Biochemist: The target is an HTH merR-type domain-containing protein from Actinomycetes: MTGESPVDPERGVYGISVAADLVGMGIQNLRLYEARGLLDPDRTEGGTRRYSANDLDRLRRIGTLLDAGLNLAGIAMVLQLEGRIVELEANR

The starting binder is a nanobody: QVQLQESGGGLVQAGGSLRLSCTTSGFTVSEKPMSWFRQAPGEEREFVGAINVLGGGTDYADSVKGRFTISRDNAKNTFYLQMNSLKTEDTAVYYCAKPKFPYGMYRSSGARYWGQGTQVTVSS

Modelled complex:
């Protein structure tokens, strides 16, 4: 058993430019979504953002909902409701 | 640097009321999701309640619904839990938390920042 897994989905590894390219979004949009509370990436000691694999999945979900015609307020509500459903199903 | 600090805990008789405060720094509470959790000795942290991403609505665990009320004061950068009709099973350390993302507000594993906790003890 290793002490650190290369597949830790919450560990921040991607810089903002790489993350933006991987999800097909502008860098300024990633900053906007963070400011609106839709995600909270890790930061280095120097303050540099690092995005995890789960952060990329969250960004891709945001993109899907944007393509469906939702604004950021609607996206926040959908993401919150999805989380509530998961909690209700997992904690029954 | 993000910091959360709970206050207002203490000893109270069953049927009584208590208001907890969560003072925050390093971010503004407006339009952000925030959650309350609690942990009794020997138990895992359990969800108590949360305020929505846009600050417009609240969600509560069934065990506290109708007795607990969450609010925020944007001017004071403070997040509140009003606890009424307290029961002995409400005895726990209460934590405020800031989630990583909206759907993480309901689980302790979804929290990025935690306060130090404040003890609430309800005697019969």
């Amino acid at each position: 058993m290793t002490g650190e897994s290369p597949v830790d989905p919450e560990r921040g590894v991607y810089g903002i430019s790489v993350a933006a390219d991987l999800v097909g979004m502008g860098i300024q949009n990633l900053r906007l979504y963070e400011a609106r509370g839709l995600l909270d990436p890790d930061r280095t000691e120097g303050g540099t953002r690092r995005y995890s694999a789960n952060d990329l999945d969250r960004l891709r979900r945001i993109g899907t909902l944007l393509d469906a015609g939702l604004n950021l307020a609607g996206i926040a509500m959908v993401l919150q409701l999805e989380g509530r459903i998961v909690e209700l199903e997992a904690n029954r | 640097q993000v910091q959360l600090q709970e206050s207002g805990g203490g000893l109270v008789q069953a049927g009584g009321s208590l208001r907890l405060s969560c003072t925050t720094s390093g971010f503004t509470v407006s339009e952000k999701p925030m959650s309350w959790f609690r942990q009794a000795p020997g138990e895992e942290r359990e969800f108590v309640g949360a305020i929505n991403v846009l600050g417009g609505g609240t969600d509560y665990a069934d065990s506290v619904k109708g007795r607990f009320t969450i609010s925020r004061d944007n001017a004071k950068n403070t997040f509140y839990l009003q606890m009424n009709s307290l029961k002995t099973e409400d005895t726990a350390v209460y934590y405020c938390a800031k989630p990583k993302f909206p759907y993480g507000m309901y689980r302790s594993s979804g929290a990025r920042y935690w306060g130090q906790g404040t003890q609430v003890t309800v005697s019969s």

How does it sit on the target?

Structural biologist: It has no reliable placement, so its contacts can't be assigned. All structures and binding effects here are model predictions, and experiments might show something different. Numbering runs sequentially along each chain, without an antibody scheme. Each mutant is compared with the template, the best design so far.

Biochemist: What does Arg112→Val do in the binder's CDR3?

Structural biologist: It scores below the starting design. The binder's position stays uncertain, so no contact explains the drop.

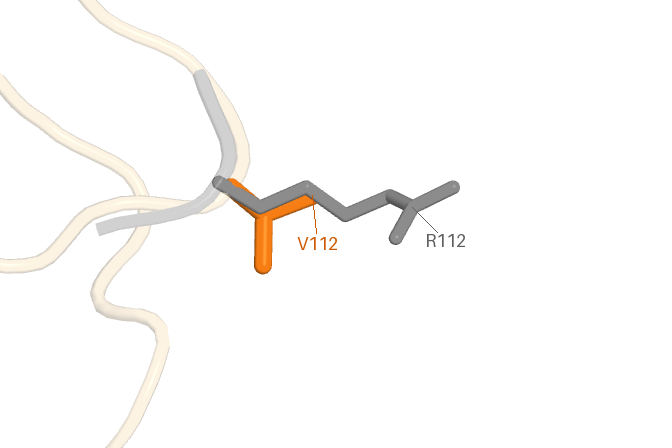
Arg112→Val, with the old binder overlaid on the new pose: old side chain gray, new orange, and no target residue (otherwise blue) near enough to draw. Throughout, dashed lines are the polar contacts of just the one model drawn; only those that persist from model to model count as bonds in the text.

Biochemist: And Arg107→Tyr, in the same loop?

Structural biologist: Predicted affinity is lower. Trading the positive charge for an aromatic ring leaves the interface undefined.

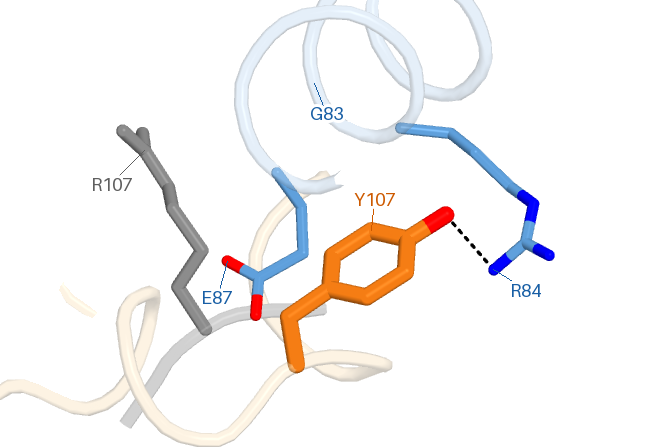
Arg107→Tyr beside target Gly83, Arg84 and Glu87.

Biochemist: What about Asn52→Tyr/Phe101→Ile, spanning CDR2 and CDR3?

Structural biologist: The pair is inferior by the score. There is no dependable structure to interpret, and neither replacement can be singled out.

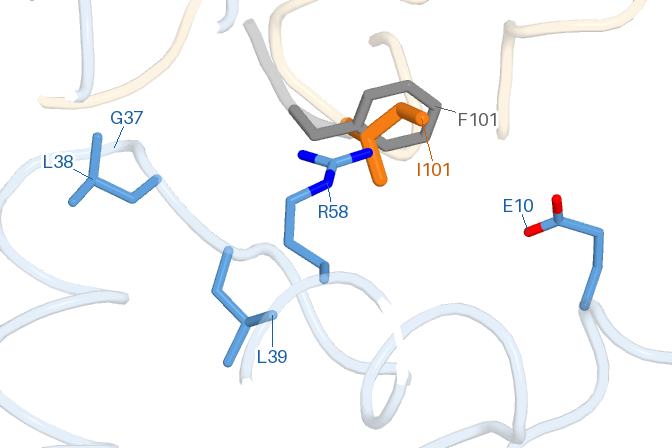
Phe101→Ile near target Glu10, Leu38, Leu39 and Arg58.

Biochemist: And Pro102→Trp in CDR3?

Structural biologist: That is predicted to be damaging, again without a settled placement to say why. The starting design remains the template.

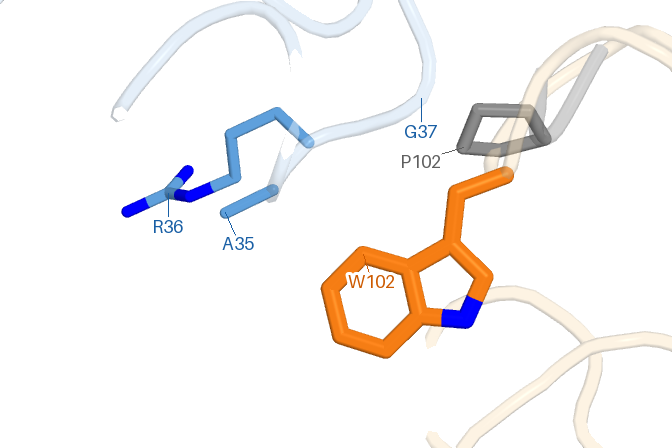
Pro102→Trp near target Ala35, Arg36 and Gly37, with the old binder overlaid on the new pose.

Biochemist: What happens with Gly57→Ser/Gly104→Asp, in CDR2 and CDR3?

Structural biologist: This mutant is predicted to bind far more tightly and becomes the template. A defined interface appears, with Ser57 hydrogen-bonding to target Gln80 and Asp104 forming a salt bridge with target Arg58. Those polar pairings may fix the orientation, and losing glycines may stiffen the loops, but the credit can't be divided.

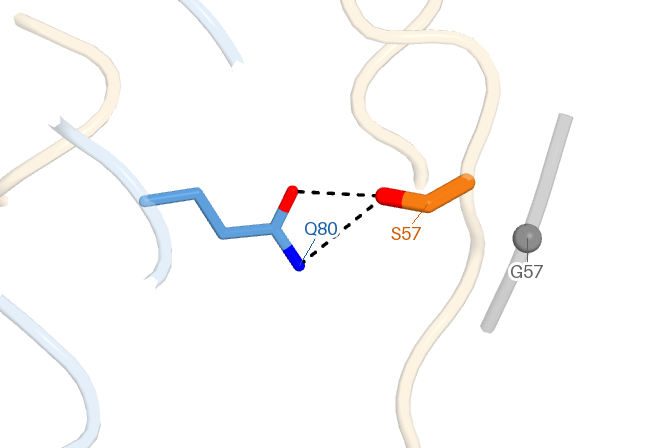
Gly57→Ser beside target Gln80.

Biochemist: How about Glu31→Gln/Tyr103→His?

Structural biologist: In CDR1, Glu31 makes a salt bridge with target Arg36; in CDR3, Tyr103 lies against Glu82, Gly83 and Val86 on a target helix. The mutant scores below the template. Gln31 only grazes target Arg36 and Gly37, His103 misses Val86, and binder Leu54 leaves Arg36. Both the lost charge and the smaller ring could matter.

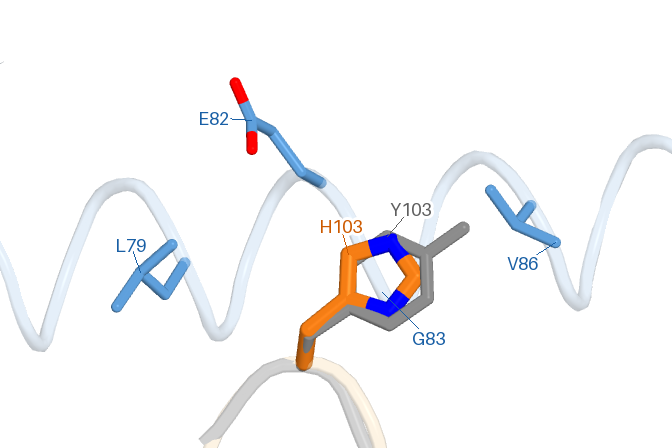
Tyr103→His with target Leu79, Glu82, Gly83 and Val86.

Biochemist: And Pro99→Met?

Structural biologist: This CDR3 proline just brushes target Asp40. Predicted affinity is higher with methionine, which is carried forward. Met99 has no persistent target contact, but binder Asp62 now pairs with target Arg84, Tyr103 reaches target Leu79, and Arg107 meets target Glu87. Binder Glu31 and Lys32 lose their links to target Arg36 and Ala35. The benefit seems indirect, perhaps from letting the loop resettle.

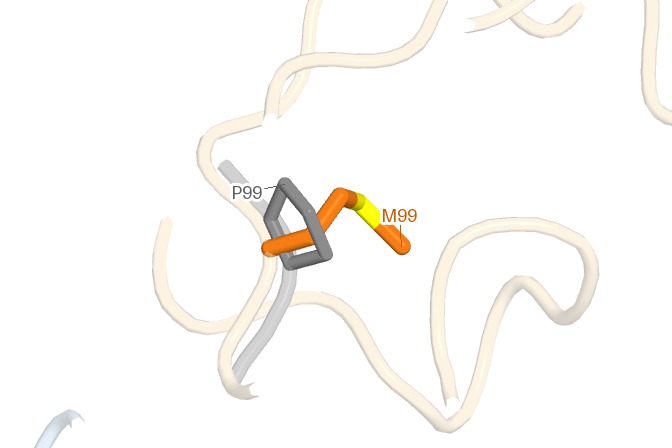
Pro99→Met, with no target residue close enough to draw.

Biochemist: What does Glu31→Gln/Val53→Tyr do?

Structural biologist: Glu31 now shares a backbone hydrogen bond with target Gly37, a loop residue that CDR2's Val53 also touches. The mutant is predicted to bind more weakly. Gln31 rests on target Arg36, while Tyr53 contacts target Ala76 and binder Asn52 loses its packing there. The larger ring may crowd its neighbor.

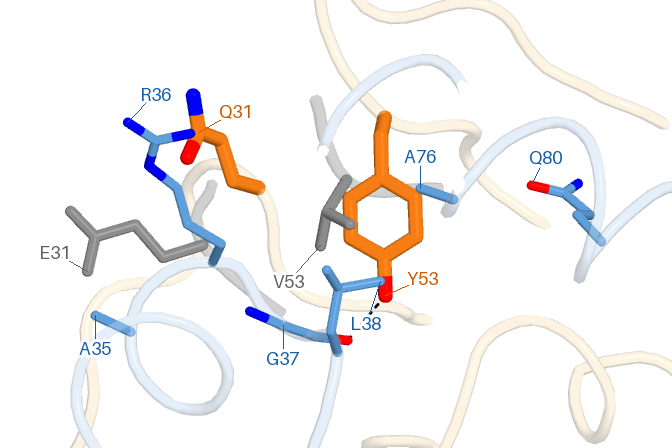
Glu31→Gln/Val53→Tyr near target Arg36, Gly37, Ala76 and Gln80.

Biochemist: And Glu31→Trp/Met105→Ser?

Structural biologist: Glu31 has that backbone bond, and CDR3's Met105 leans on target Gln80. Predicted affinity is far lower. The binder can no longer be placed reliably, so added bulk in CDR1 and lost packing in CDR3 are only possible causes.

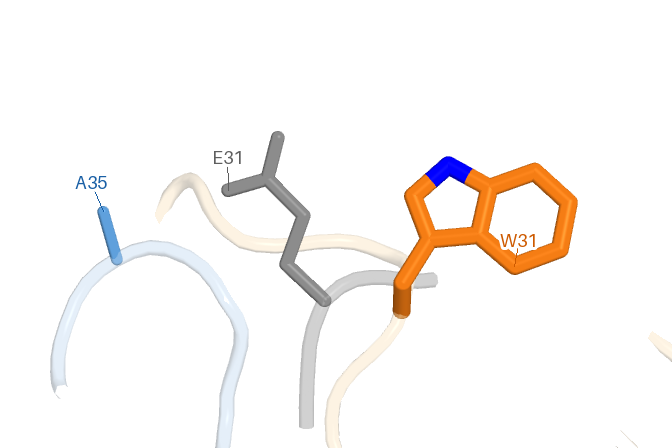
Glu31→Trp near target Ala35, with the mutant overlaid on the template's pose.

Biochemist: What about Tyr106→Lys?

Structural biologist: Tyr106, in CDR3, hydrogen-bonds to target Gln80 and lies along the helix over Gly83, Arg84 and Glu87. The replacement is predicted to be severely damaging. No clear binding arrangement survives. A flexible lysine probably can't reproduce the ring's broad contact, and Arg84 may repel it.

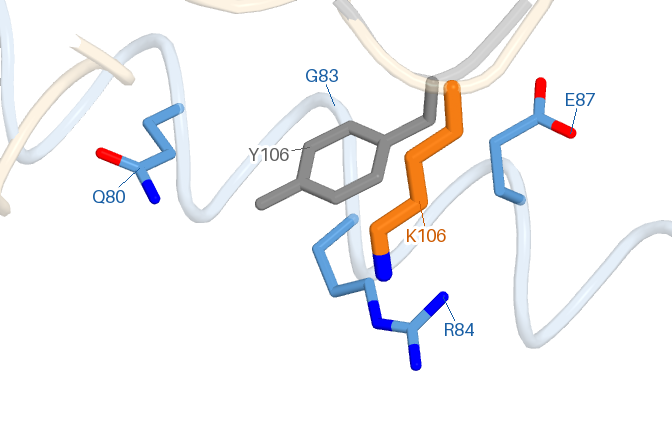
Tyr106→Lys overlaid on the template's pose, beside target Gln80, Gly83, Arg84 and Glu87.

Biochemist: And Leu54→Met/Ser57→Arg, both in CDR2?

Structural biologist: Leu54 nestles among target Arg36, Leu38, Leu72, Ala73 and Ala76, while Ser57 bonds to target Gln80. The pair is predicted to be tolerated, scoring about level, and the template stays. Met54 keeps that patch except Ala76, which also loses packing from binder Asn52. Arg57 touches Gln80 without the hydrogen bond. Another flexible hydrophobic side chain apparently serves at 54, and the serine's bond seems dispensable.

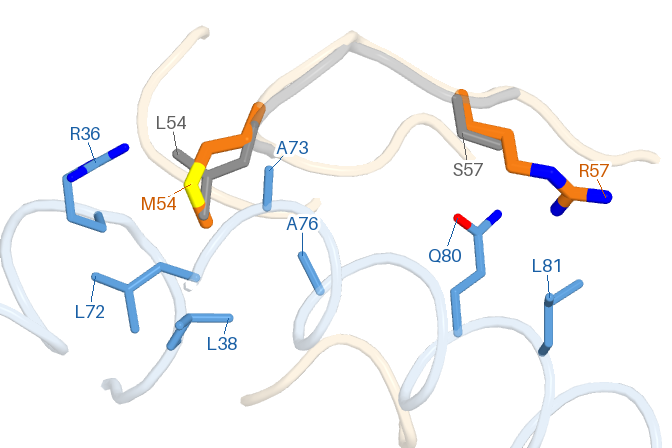
Leu54→Met/Ser57→Arg with target Arg36, Leu38, Leu72, Ala73, Ala76 and Gln80.

Biochemist: How does Phe101→Met/Tyr103→Asp fare?

Structural biologist: Phe101 contacts target Leu38, Arg58, Ile62 and Leu79; Tyr103 covers target Leu79, Glu82, Gly83 and Val86. The mutant scores far below the template. Met101 touches target Leu39 and Arg58, and Asp103 pairs with Arg58, keeping only Leu79 of the tyrosine's partners. Binder Asp62 and Lys100 lose salt bridges too. The new charge pair probably can't repay those losses.

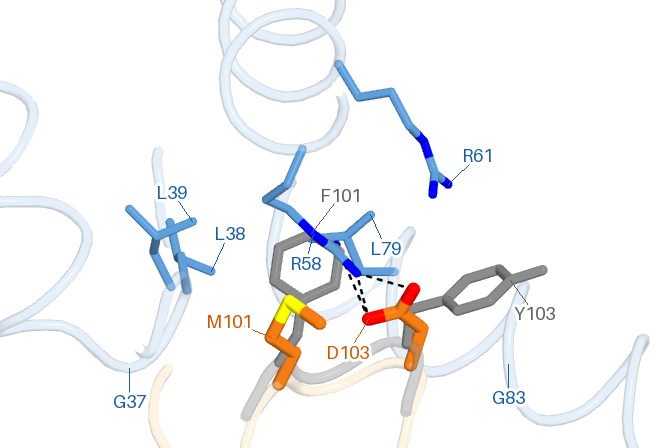
Phe101→Met/Tyr103→Asp near target Leu38, Leu39, Arg58 and Leu79.

Biochemist: And Glu31→Leu/Tyr103→Glu?

Structural biologist: Glu31 holds the backbone of target Gly37, and Tyr103 covers that same stretch of helix. This mutant is far inferior by the score. Leu31 shifts to target Arg36, while Glu103 pairs with target Arg58 and retains only Leu79 on the helix. Every change at 103 has come with another replacement, but the pattern suggests that the ring's coverage matters more than an extra salt bridge.

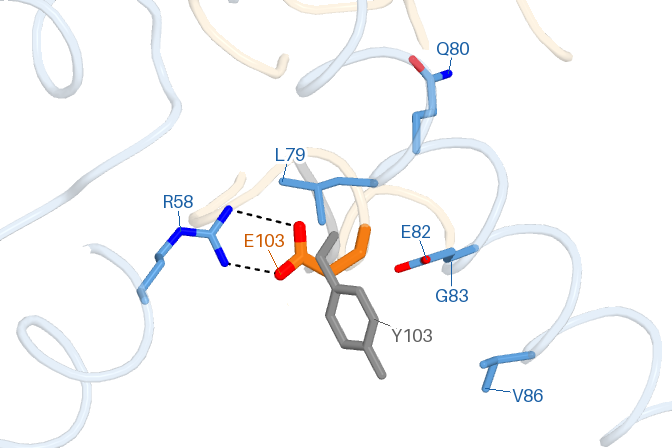
Tyr103→Glu with target Arg58, Leu79, Glu82, Gly83 and Val86.

Biochemist: What about Asn52→Ile/Asp104→Gln?

Structural biologist: Asn52 hydrogen-bonds to target Gln80 and the backbone of target Ala76, and Asp104 pairs with target Arg58. Predicted affinity is much lower. Ile52 merely rests against Gln80, and Gln104 offers Arg58 a neutral hydrogen bond. Weakening both polar anchors likely outweighs a regained salt bridge between binder Glu31 and target Arg36.

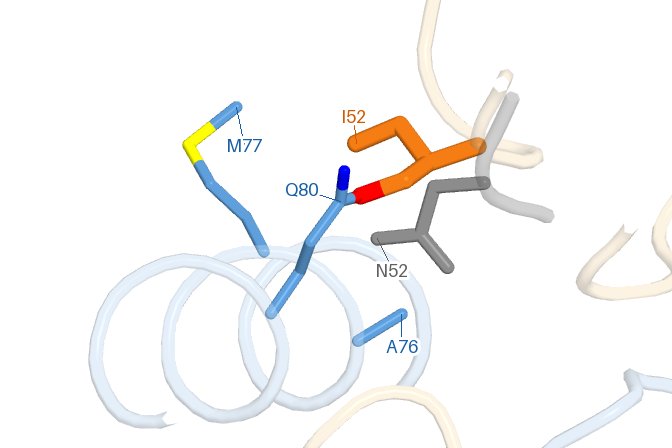
Asn52→Ile beside target Ala76, Met77 and Gln80.

Biochemist: And Asn52→Arg/Leu54→Val?

Structural biologist: Asn52 makes those hydrogen bonds, next to Leu54 in its largely hydrophobic patch. The mutant is predicted to bind far more weakly. Its placement is uncertain; arginine may be too long for the asparagine's site, or valine too short for the leucine's.

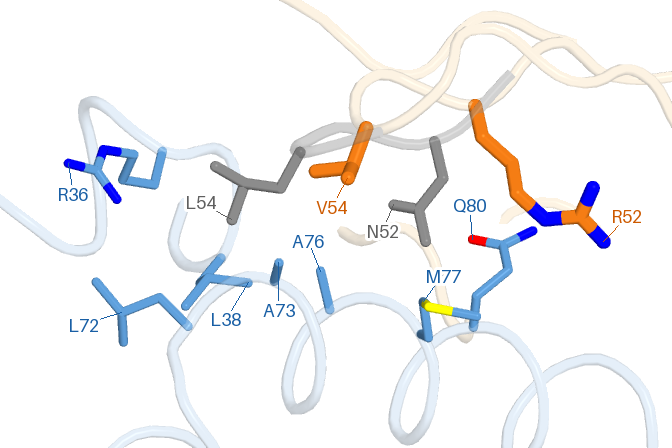
Asn52→Arg/Leu54→Val near target Leu38, Leu72, Ala76 and Gln80.

Biochemist: What does Leu54→Glu do alone?

Structural biologist: The leucine sits against the target's leucines and alanines, with target Arg36 alongside. Glutamate scores far below it. No trustworthy interface remains, probably because burying a carboxylate there is costly even with an arginine nearby. That fits the tolerance for methionine.

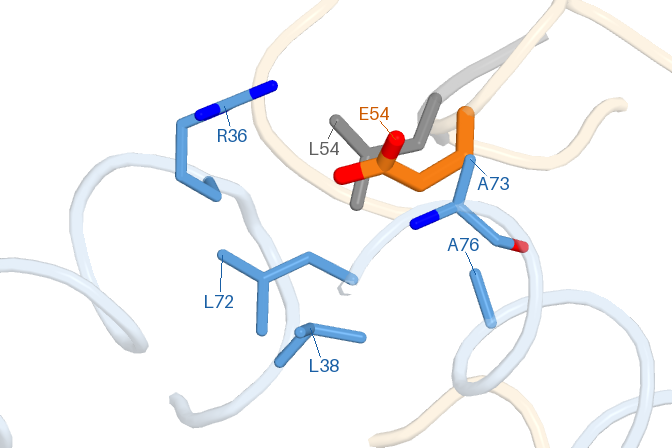
Leu54→Glu overlaid on the template's pose, among target Arg36, Leu38, Leu72, Ala73 and Ala76.

Biochemist: And Phe101→Ser?

Structural biologist: The ring touches target Leu38, Arg58, Ile62 and Leu79. Its replacement is predicted to be advantageous, and Ser101 joins the template. Serine only skims the target, but neighboring Lys100 gains a backbone hydrogen bond with target Asp40 and packing against target Glu10 and Arg58. Binder Leu54 loses target Leu38, and binder Asp62 loses its salt bridge. Removing the ring may let CDR3's backbone approach the target loop.

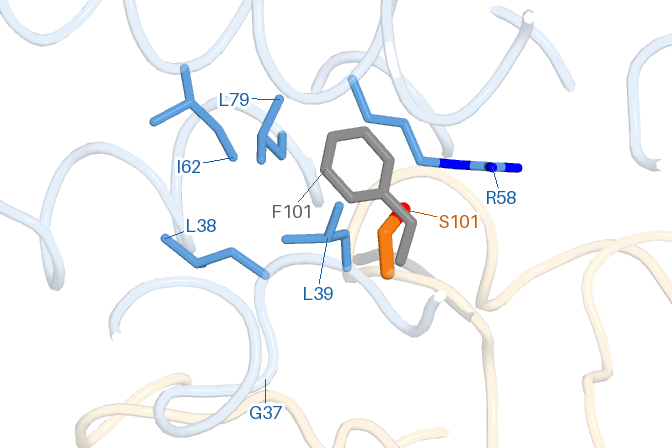
Phe101→Ser with target Gly37, Leu38, Leu39, Arg58, Ile62 and Leu79.

Biochemist: How about Tyr103→Ser/Arg112→Glu?

Structural biologist: Tyr103 still covers the helix. Arg112 touches target Asp42 and grips target Asp40 through a salt bridge and a bond to its backbone. The mutant is inferior by the score. Ser103 keeps only target Leu79, and Glu112 puts a negative charge beside Asp40. Lost coverage and repulsion plausibly both contribute, despite a new bond from binder Ser101 to the backbone of target Leu38.

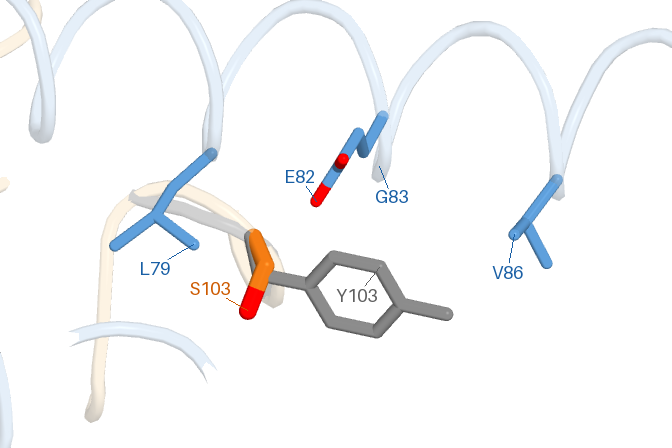
Tyr103→Ser beside target Leu79, Glu82, Gly83 and Val86.

Biochemist: And Pro102→Ile?

Structural biologist: Pro102 fits against target Leu38, Ala76, Leu79 and Gln80. Predicted affinity is far lower with isoleucine. It keeps Gln80 but moves to a backbone bond with target Gly37. Binder Lys32 gains salt bridges, yet it and Asn52 lose their bonds to the target backbone. Proline's compact, rigid ring probably holds the surrounding interface in register.

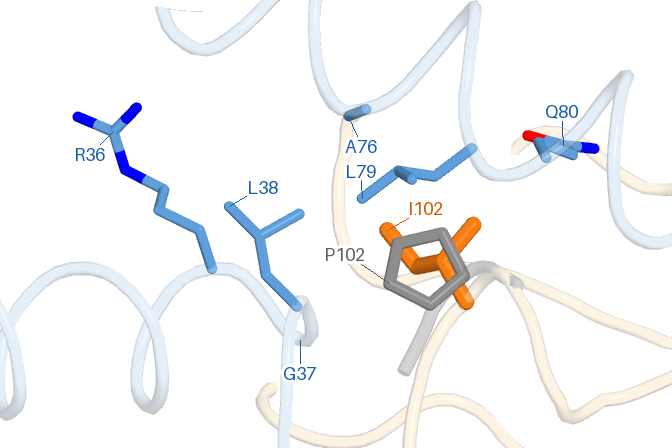
Pro102→Ile near target Gly37, Leu38, Ala76, Leu79 and Gln80.

Biochemist: Which design comes out best overall?

Structural biologist: The one carrying Gly57→Ser/Pro99→Met/Phe101→Ser/Gly104→Asp, which scores far above the start and has a confidently predicted interface: QVQLQESGGGLVQAGGSLRLSCTTSGFTVSEKPMSWFRQAPGEEREFVGAINVLGGSTDYADSVKGRFTISRDNAKNTFYLQMNSLKTEDTAVYYCAKMKSPYDMYRSSGARYWGQGTQVTVSS

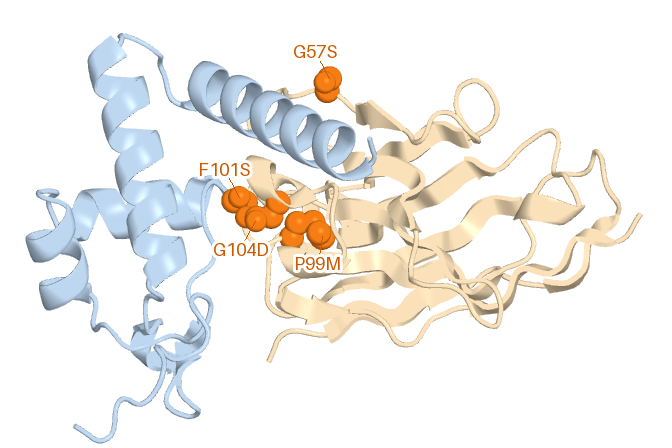
The final complex, with the target pale blue, the binder pale orange and side chains that differ from the start as orange spheres.

Biochemist: So what does this target want from a binder?

Structural biologist: The predictions favor broad coverage of the target helix from Ala76 to Glu87, using binder tyrosines at 103 and 106, proline at 102 and methionine at 105. In CDR2, they favor Asn52 for hydrogen bonds to target Ala76 and Gln80, and leucine or methionine at 54 for the patch around target Leu72.

Charges should complement the target: binder Asp104 and Asp59 face target Arg58 and Arg84, binder Lys98 and Arg112 face target Asp40, and binder Lys100 faces target Glu10. Backbone bonds from binder Glu31 and Lys100 hold the target loop at Gly37 and Asp40. Methionine at 99 and a small serine at 101 seem to help by letting other residues settle.

The predictions argue against a charge at binder position 54, a smaller or charged substitute for either tyrosine, a bulkier residue at 102, or an acid facing target Asp40. They also caution against gaining a salt bridge at the expense of aromatic packing or backbone hydrogen bonds.